The target is a TonB-dependent receptor from Vulcanimicrobium alpinum, possibly a single domain of it.

Target sequence: MVLMGAKGCENPNGQGVADFGSVTGRVVDAKSLQPIGAFTVAIGGQSRTVSPAQKGAFSVDKVPAGTQTLTIYAIGYQTYSLPGVVVQKDQTTVVPQDIGIVSTAPQ

Starting nanobody, numbered sequentially along the chain: EVQLLESGGGLVQPGGSLRLSCAASGRTSSIDIMAWFRQAPGKERELVSEINRGGDTNYADSVKGRFTISRDNSKNTLYLQMNSLKPEDTAVYYCNARRLERNGNLAYWGQGTLVTVSS

In silico complex, binder last:
């Protein structure tokens, strides 16, 4: 499904080709500002589960171009959403801030 | 966006003093909390002190009575006055700024400035 991709990409199904980029960033505990363990990043219909080995760093590829909302899910944390992430074709968008998410457990 | 630039680190003898500065630029009006963190070799980064919009301060127990955080809003600059320095205070000191959000925050970091306390 894709007809014509900007920048020379063609989908054999003849449907329009959406432009895609990548998004990277880092997720931490909002109180300690330390990396958290496992979490899931969702953006533009893409989803990635990130292991503790990445020390809070995430990368999501093939995100549709445009203004997207990035959402973080992690066991023991409130769901957090960051709107206004601008994704451009063939570029990596870096979220420059550490994204601090709030534990659901009493501190 | 917010950019943070630390300065004032250096080598000092035990019992000495240093004053760290952190110049903030960009959209500084969105910042709710500014702080100093430090990271000693082989250790995790830890909070040293923080100050909110209202001027309320908080300090790690290990630095109370020796360190004073302050800010100059006209210069968008955060300070840390460090007195009676000990070898245990040796670390890279980082400026941190946070914008509080519903269910989270967005944190900005400086590059760090090294403080070494040694004879």

All structures and effects on binding described here are computed, not measured, and rest on how a predictive model judges the interface.

## Step 1: Gly104 to Tyr, Asn105 to Ser

Both changes lie in the binder's CDR3 loop. Gly104 only grazes the target's Tyr80, Gly100, Ile101 and Val102. Asn105 rests on the target's Ala30, hydrogen-bonds to its backbone, and pairs backbone to backbone with the target's Gly100.

Predicted affinity falls sharply, and no reliable pose emerges. A large ring may not fit where glycine sat, but the two effects cannot be separated. The starting design remains the reference, the best design so far.

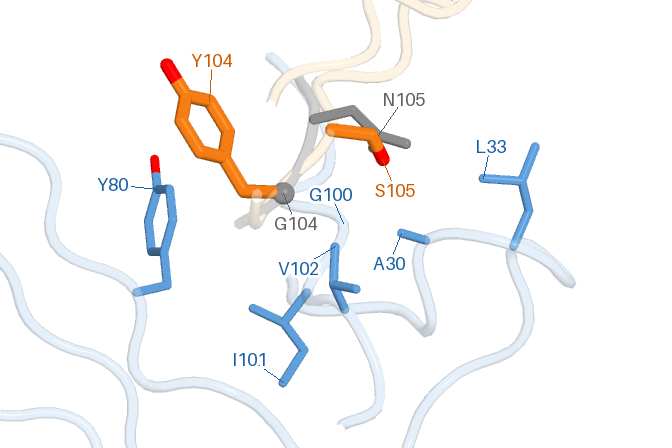
Gly104 to Tyr and Asn105 to Ser near the target's Ala30, Tyr80 and Gly100, with old side chains gray, new ones orange and target residues blue. Each close-up shows one of several predicted models, with close polar atoms joined by dashes; the text goes by what most predictions agree on, which may be fewer bonds.

## Step 2: Leu106 to Ile

The binder's Leu106, also in CDR3, lies against the target's Leu82, Gln97 and Ile99.

The variant underperforms badly in silico, cannot be placed with confidence, and is set aside. Isoleucine matches leucine in size and hydrophobicity but branches next to the backbone, so shape probably matters here.

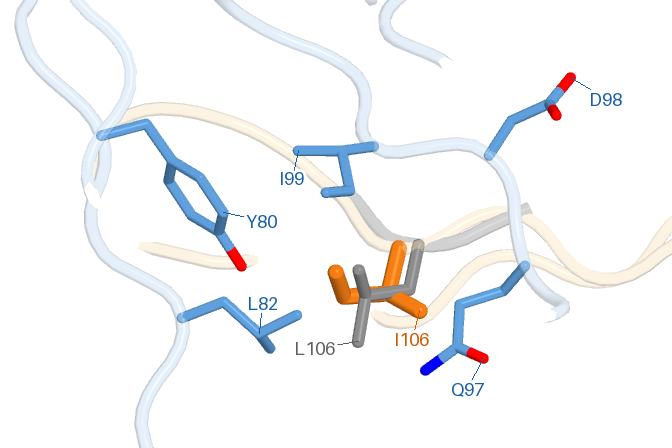
Leu106 to Ile beside the target's Leu82, Gln97 and Ile99.

## Step 3: Asn105 to Thr

This change alters only the binder's Asn105, which holds the target's Ala30 and pairs with the backbone of its Gly100.

Predicted affinity rises steeply, and the variant becomes the reference. Thr105 keeps the backbone pairing but lets go of Ala30. Elsewhere, the binder's Glu101 forms a hydrogen bond to the target's Tyr80 and its Leu106 reaches the same residue, while its Tyr108 loses a hydrogen bond to the target's Gln97. Threonine favors an extended backbone, which may steady the pairing with the target strand.

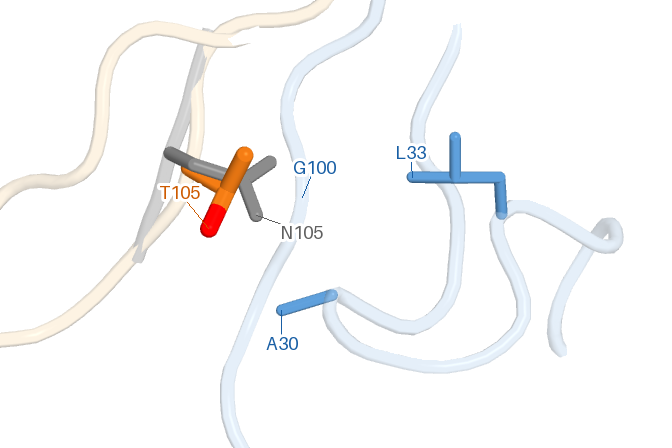
Asn105 to Thr with the target's Ala30, Leu33 and Gly100.

## Step 4: Glu101 to Val, Thr105 to Tyr

In the reference, the binder's CDR3 residue Glu101 hydrogen-bonds to the target's Tyr80, and its Thr105 pairs with the target's Gly100.

The double change underperforms by a wide margin in silico and is not kept. Tyr105 retains the pairing and covers the target's Ala30 and Val102, and the binder's Arg98 gains hydrogen bonds to the backbone of the target's Ala30 and Lys31. However, Val101 scarcely reaches Tyr80, and the binder's Leu106 leaves it. The weakened hold on Tyr80 may outweigh the gains, though neither change is isolated.

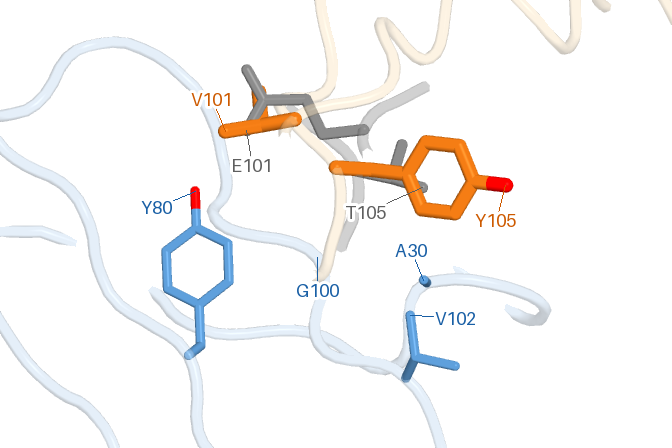
Glu101 to Val and Thr105 to Tyr near the target's Ala30, Tyr80 and Val102.

## Step 5: Thr105 to Gly

The binder's Thr105 engages the target through its backbone, at Gly100. Glycine removes the side chain altogether.

Predicted affinity falls, so threonine stays. The pairing survives, but the binder's Leu106 slips off the target's Tyr80. A more flexible backbone probably holds this stretch of CDR3 less firmly in place.

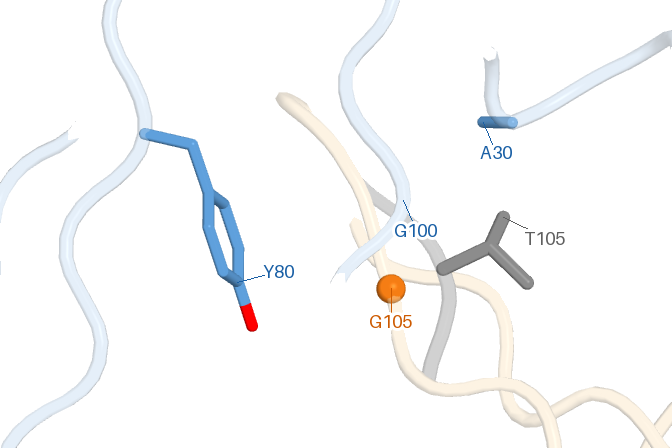
Thr105 to Gly with the target's Ala30, Tyr80 and Gly100.

## Step 6: Arg98 to Lys

Near the start of CDR3, the binder's Arg98 leans on Leu33 in a target loop. Lysine preserves the positive charge.

In silico, the variant falls well short of the reference and is discarded. Lys98 still meets Leu33, so the contacts do not explain the loss. Arginine's flat guanidinium group may offer something that charge alone does not.

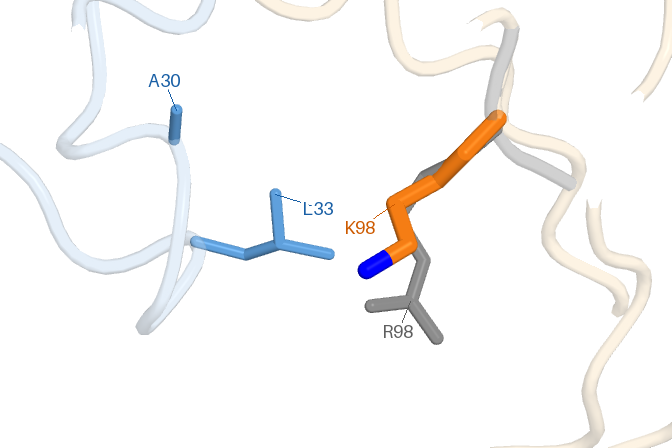
Arg98 to Lys beside the target's Ala30 and Leu33.

## Step 7: Gly104 to Arg

The binder's Gly104 brushes the target's Tyr80, Gly100 and Val102. Arginine puts a long, charged side chain there.

Predicted affinity drops steeply, with no dependable pose, and the reference stands. The site may lack room, or the loop may need a backbone conformation that only glycine adopts easily.

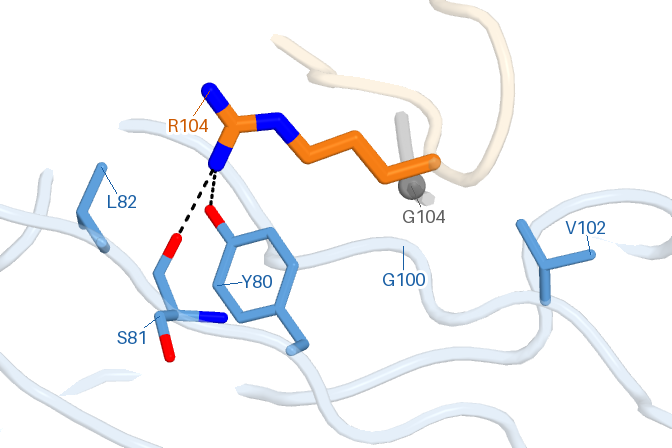
Gly104 to Arg near the target's Tyr80, Leu82 and Val102.

## Step 8: Thr105 to Asp

This change places a negative charge on the binder residue that pairs with the target's Gly100.

The variant underperforms heavily in silico and is dropped. Its position on the target is uncertain. Aspartate suits extended strands poorly, and its charge would likely be costly to bury near the target's nonpolar Ala30 and Val102.

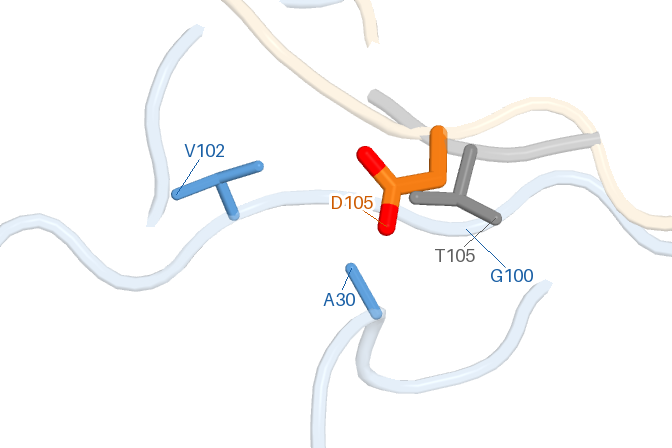
Thr105 to Asp with the target's Ala30, Gly100 and Val102.

## Step 9: Gly104 to Ser, Ala107 to Val

The binder's Gly104 makes only glancing contact around the target's Tyr80. Further along CDR3, its Ala107 pairs backbone to backbone with the target's Asp98.

Together the changes bring a large fall in predicted affinity, and the reference is unchanged. Ser104 presses on Tyr80, while Val107 keeps the pairing and adds side-chain contact with the target's Leu33 and Asp98. The binder's Leu106 loses the target's Tyr80 and Ile99. Given step 7, replacing the glycine is the likelier cause, although this pair cannot establish it.

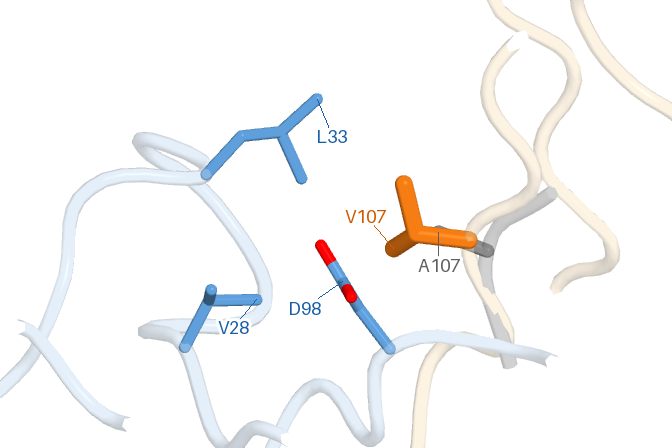
Ala107 to Val beside the target's Val28, Leu33 and Asp98.

## Step 10: Thr105 to Ala

Alanine trims the binder's Thr105, the backbone partner of the target's Gly100, to a single methyl group.

The variant underperforms in silico, and threonine is retained. The pairing persists, and the binder's Tyr108 even recovers its hydrogen bond to the target's Gln97. The contacts do not account for the decline, though alanine's weaker preference for an extended backbone might.

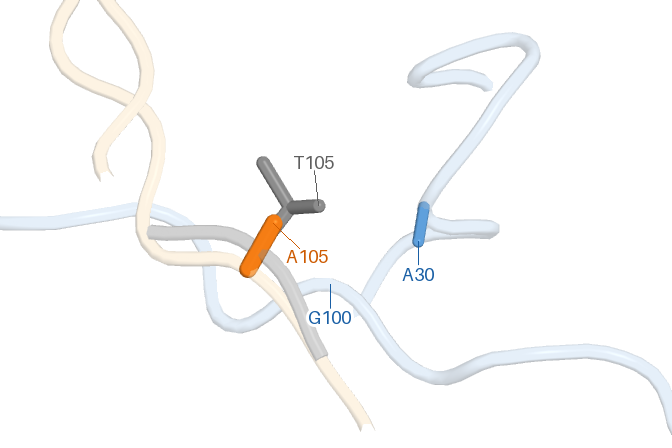
Thr105 to Ala with the target's Ala30 and Gly100.

## Step 11: Arg98 to His, Leu106 to Ile

The binder's Arg98 rests on the target's Leu33, and its Leu106 sits among the target's Tyr80, Leu82, Gln97 and Ile99.

Predicted affinity falls a long way, no convincing pose is found, and neither change is kept. Ile106 alone had this effect in step 2, so little can be learned about histidine.

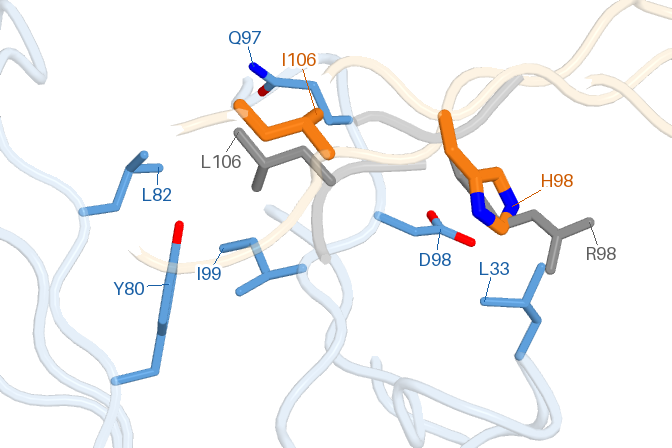
Arg98 to His and Leu106 to Ile, laid onto the reference pose, near the target's Leu33, Leu82 and Ile99.

## Step 12: Leu106 to Met

Here the binder's Leu106, in contact with the target's Tyr80, Leu82, Gln97 and Ile99, gives way to an unbranched, flexible side chain.

The variant underperforms the reference in silico, and leucine stays. Met106 keeps Tyr80, Gln97 and Ile99 but misses Leu82. Together with the isoleucine result, this suggests that leucine's forked tip fits the patch in a way that hydrophobicity alone cannot reproduce.

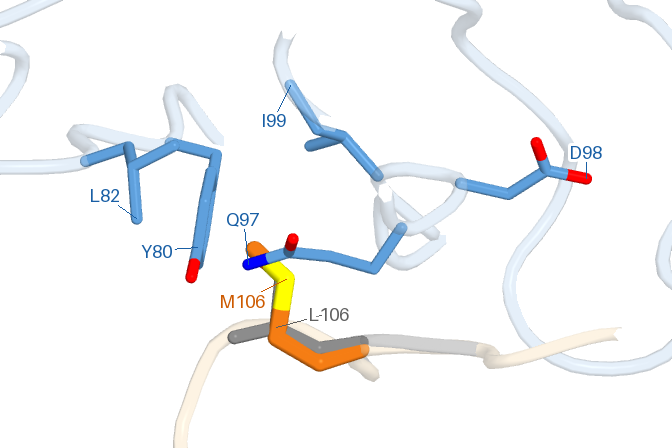
Leu106 to Met among the target's Tyr80, Leu82, Gln97 and Ile99.

## Step 13: Thr105 to Phe, Ala107 to Val

The binder's Thr105 and Ala107 both bond through their backbones, to the target's Gly100 and Asp98 respectively.

Predicted affinity rises, and this variant is the new reference. Both pairings hold, while Phe105 covers the target's Ala30 and Val102, and Val107 meets its Leu33 and Asp98. The binder's Arg98 gains hydrogen bonds to the backbone of the target's Ala30 and Lys31. Its Glu101 now bonds to the target's Tyr80 through the backbone, and its Leu106 loses the target's Tyr80 and Ile99.

Both new residues suit an extended chain and bury nonpolar surface, which plausibly explains the gain, though neither can be credited alone. Similar contacts appeared in steps 4 and 9, hinting that the accompanying Val101 and Ser104 caused those losses.

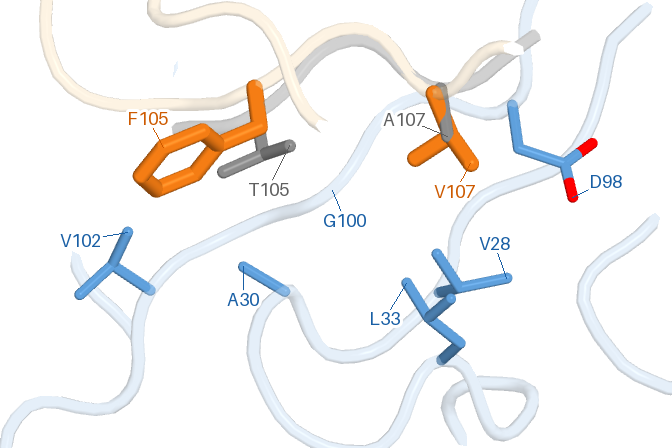
Thr105 to Phe and Ala107 to Val with the target's Ala30, Leu33, Asp98 and Val102.

## Step 14: Arg102 to Gly

The binder's Arg102, in the middle of CDR3, lies against the target's Pro83.

The variant outperforms the reference in silico and replaces it. Gly102 makes no lasting contact with the target, so new contacts cannot explain the gain. Glycine may ease the turn of the loop, or arginine may have cost more to immobilize than its contact repaid.

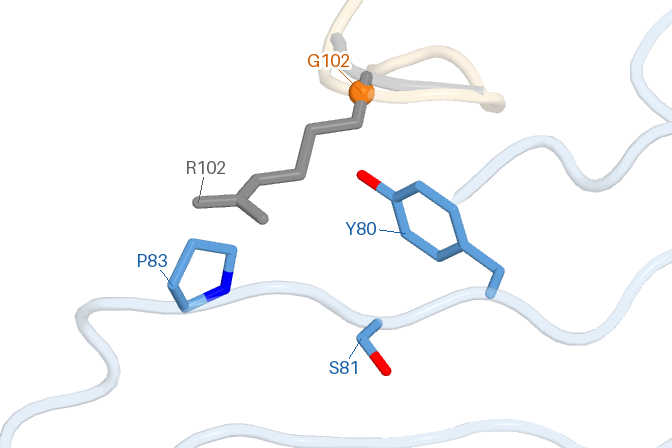
Arg102 to Gly near the target's Tyr80, Ser81 and Pro83.

## Step 15: Val107 to Ala, Tyr108 to Lys

The binder's Val107 touches the target's Leu33 and Asp98, and its Tyr108, at the end of CDR3, rests on the target's Gln97.

A steep fall in predicted affinity leaves the reference in place. Ala107 keeps only the backbone pairing, and Lys108 merely skims the target's Pro96. The binder's Arg98 loses its bonds to the target backbone, and its Phe105 leaves the target's Val102. New contacts with the target's Gln34, Leu82 and Pro96 do not compensate. Lost packing probably loosens the whole segment, but each change's share is unknown.

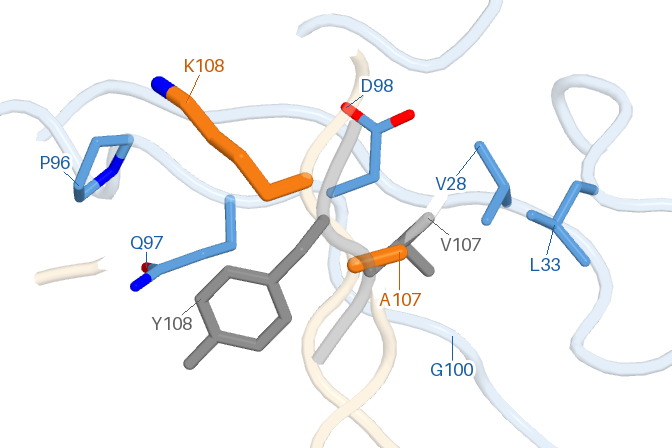
Val107 to Ala and Tyr108 to Lys near the target's Leu33, Pro96, Gln97 and Asp98.

## Step 16: Gly104 to Met

The binder's Gly104 still sits lightly by the target's Tyr80, Gly100 and Val102. Methionine adds a pliable, nonpolar side chain.

The variant underperforms markedly in silico and is not adopted. Met104 reaches the target's Tyr80 and Leu82, and the binder's Asn103 shifts onto Tyr80. Yet Asn103 loses its hydrogen bond to the backbone of the target's Thr79, and the binder's Glu101 loses both Tyr80 and Leu82. The added side chain seems to displace its neighbors, consistent with a loop shaped around glycine.

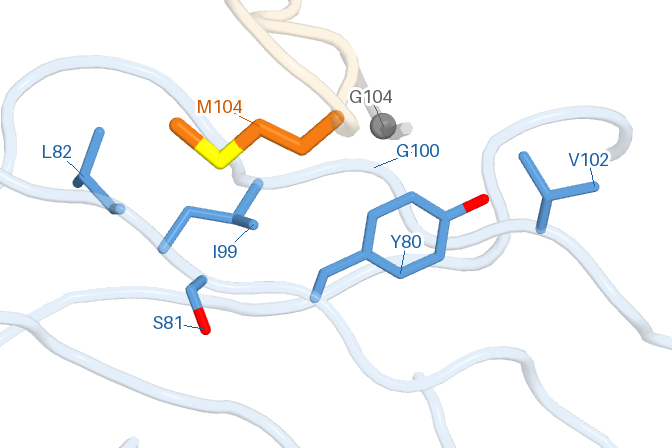
Gly104 to Met beside the target's Tyr80, Leu82 and Val102.

## Step 17: Phe105 to Pro

The binder's Phe105 covers the target's Ala30 and Val102 and pairs with the backbone of its Gly100.

Predicted affinity plunges, no trustworthy pose remains, and phenylalanine is kept. Proline has no amide hydrogen to donate and restricts the backbone, so it probably breaks the pairing as well as giving up the aromatic contact.

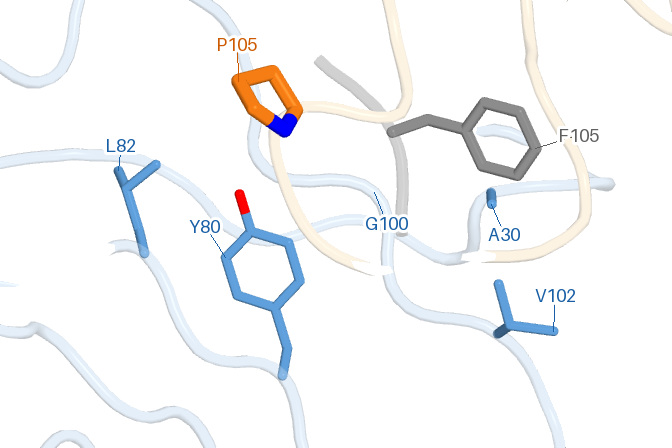
Phe105 to Pro with the target's Ala30, Gly100 and Val102.

## Step 18: Glu101 to Trp

The binder's Glu101 lies on the target's Leu82 and makes a backbone hydrogen bond to its Tyr80.

In silico, tryptophan greatly underperforms glutamate, which stays. Trp101 spreads over the target's Tyr80, Leu82 and Pro83, but the hydrogen bond is gone. As with valine in step 4, nonpolar contact appears to be a poor substitute for that bond.

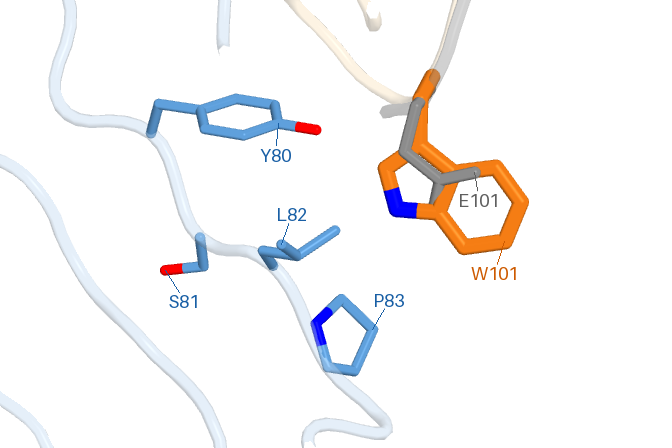
Glu101 to Trp near the target's Tyr80, Leu82 and Pro83.

## Step 19: Phe105 to Leu, Leu106 to Tyr

The binder's Phe105 spans the target's Ala30 and Val102, while its Leu106 now rests only on the target's Gln97.

Predicted affinity falls substantially, and the reference holds. Leu105 keeps Ala30 and the backbone pairing but no longer reaches Val102. Tyr106 touches the target's Val95 and Gln97, and the binder's Asn103 loses a hydrogen bond to the target's Gln78. Reduced coverage at 105, excess bulk at 106, or both could be responsible.

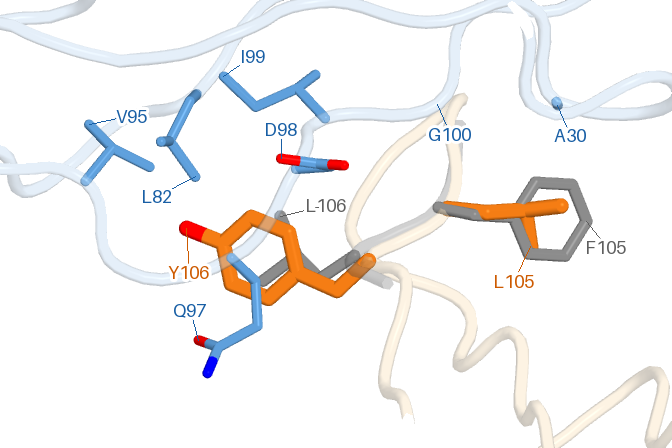
Phe105 to Leu and Leu106 to Tyr near the target's Ala30, Val95 and Gln97.

## The final design

The best design overall comes from step 14 and carries Arg102 to Gly, Asn105 to Phe and Ala107 to Val. It far outperforms the starting nanobody in silico, and its interface is predicted with confidence.

Final sequence: EVQLLESGGGLVQPGGSLRLSCAASGRTSSIDIMAWFRQAPGKERELVSEINRGGDTNYADSVKGRFTISRDNSKNTLYLQMNSLKPEDTAVYYCNARRLEGNGFLVYWGQGTLVTVSS

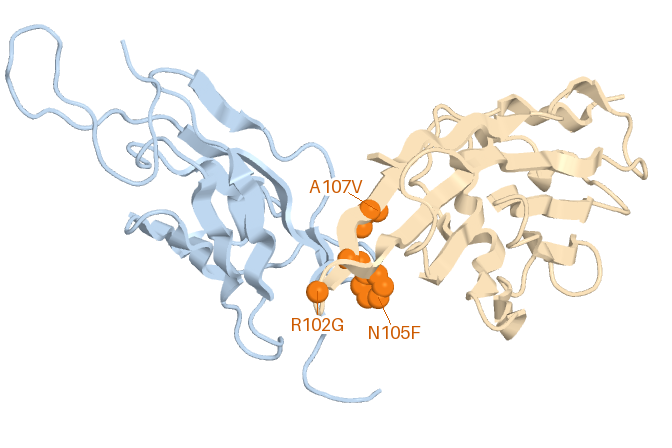
The final complex, with the target pale blue, the binder pale orange and side chains that differ from the start as orange spheres.

## What this target wants

The predictions favor a CDR3 that runs alongside the target like an added strand, with binder positions 105 and 107 pairing with the backbone of the target's Gly100 and Asp98. The preferred combination is Phe105 over the target's Ala30 and Val102, with Val107 against its Leu33. Threonine also serves at 105, where glycine and alanine do less well and aspartate and proline fare very poorly. Between these anchors, the binder's position 106 favors leucine over isoleucine or methionine.

The target's Leu33 is also met by the binder's Arg98 and by its framework residues Phe37 and Trp109, the latter two untested. Arg98 additionally bonds to the backbone of the target's Ala30 and Lys31, and is strongly preferred to lysine. The binder's Glu101 and Asn103 supply hydrogen bonds to the target's stretch from Gln78 to Tyr80, and its Tyr108 rests on the target's Gln97.

The predictions favor glycine at the binder's positions 102 and 104, and every variant with a side chain at 104 does much worse. They also argue against a nonpolar residue at 101, and against any added contact that costs the loop its hydrogen bonds to the target.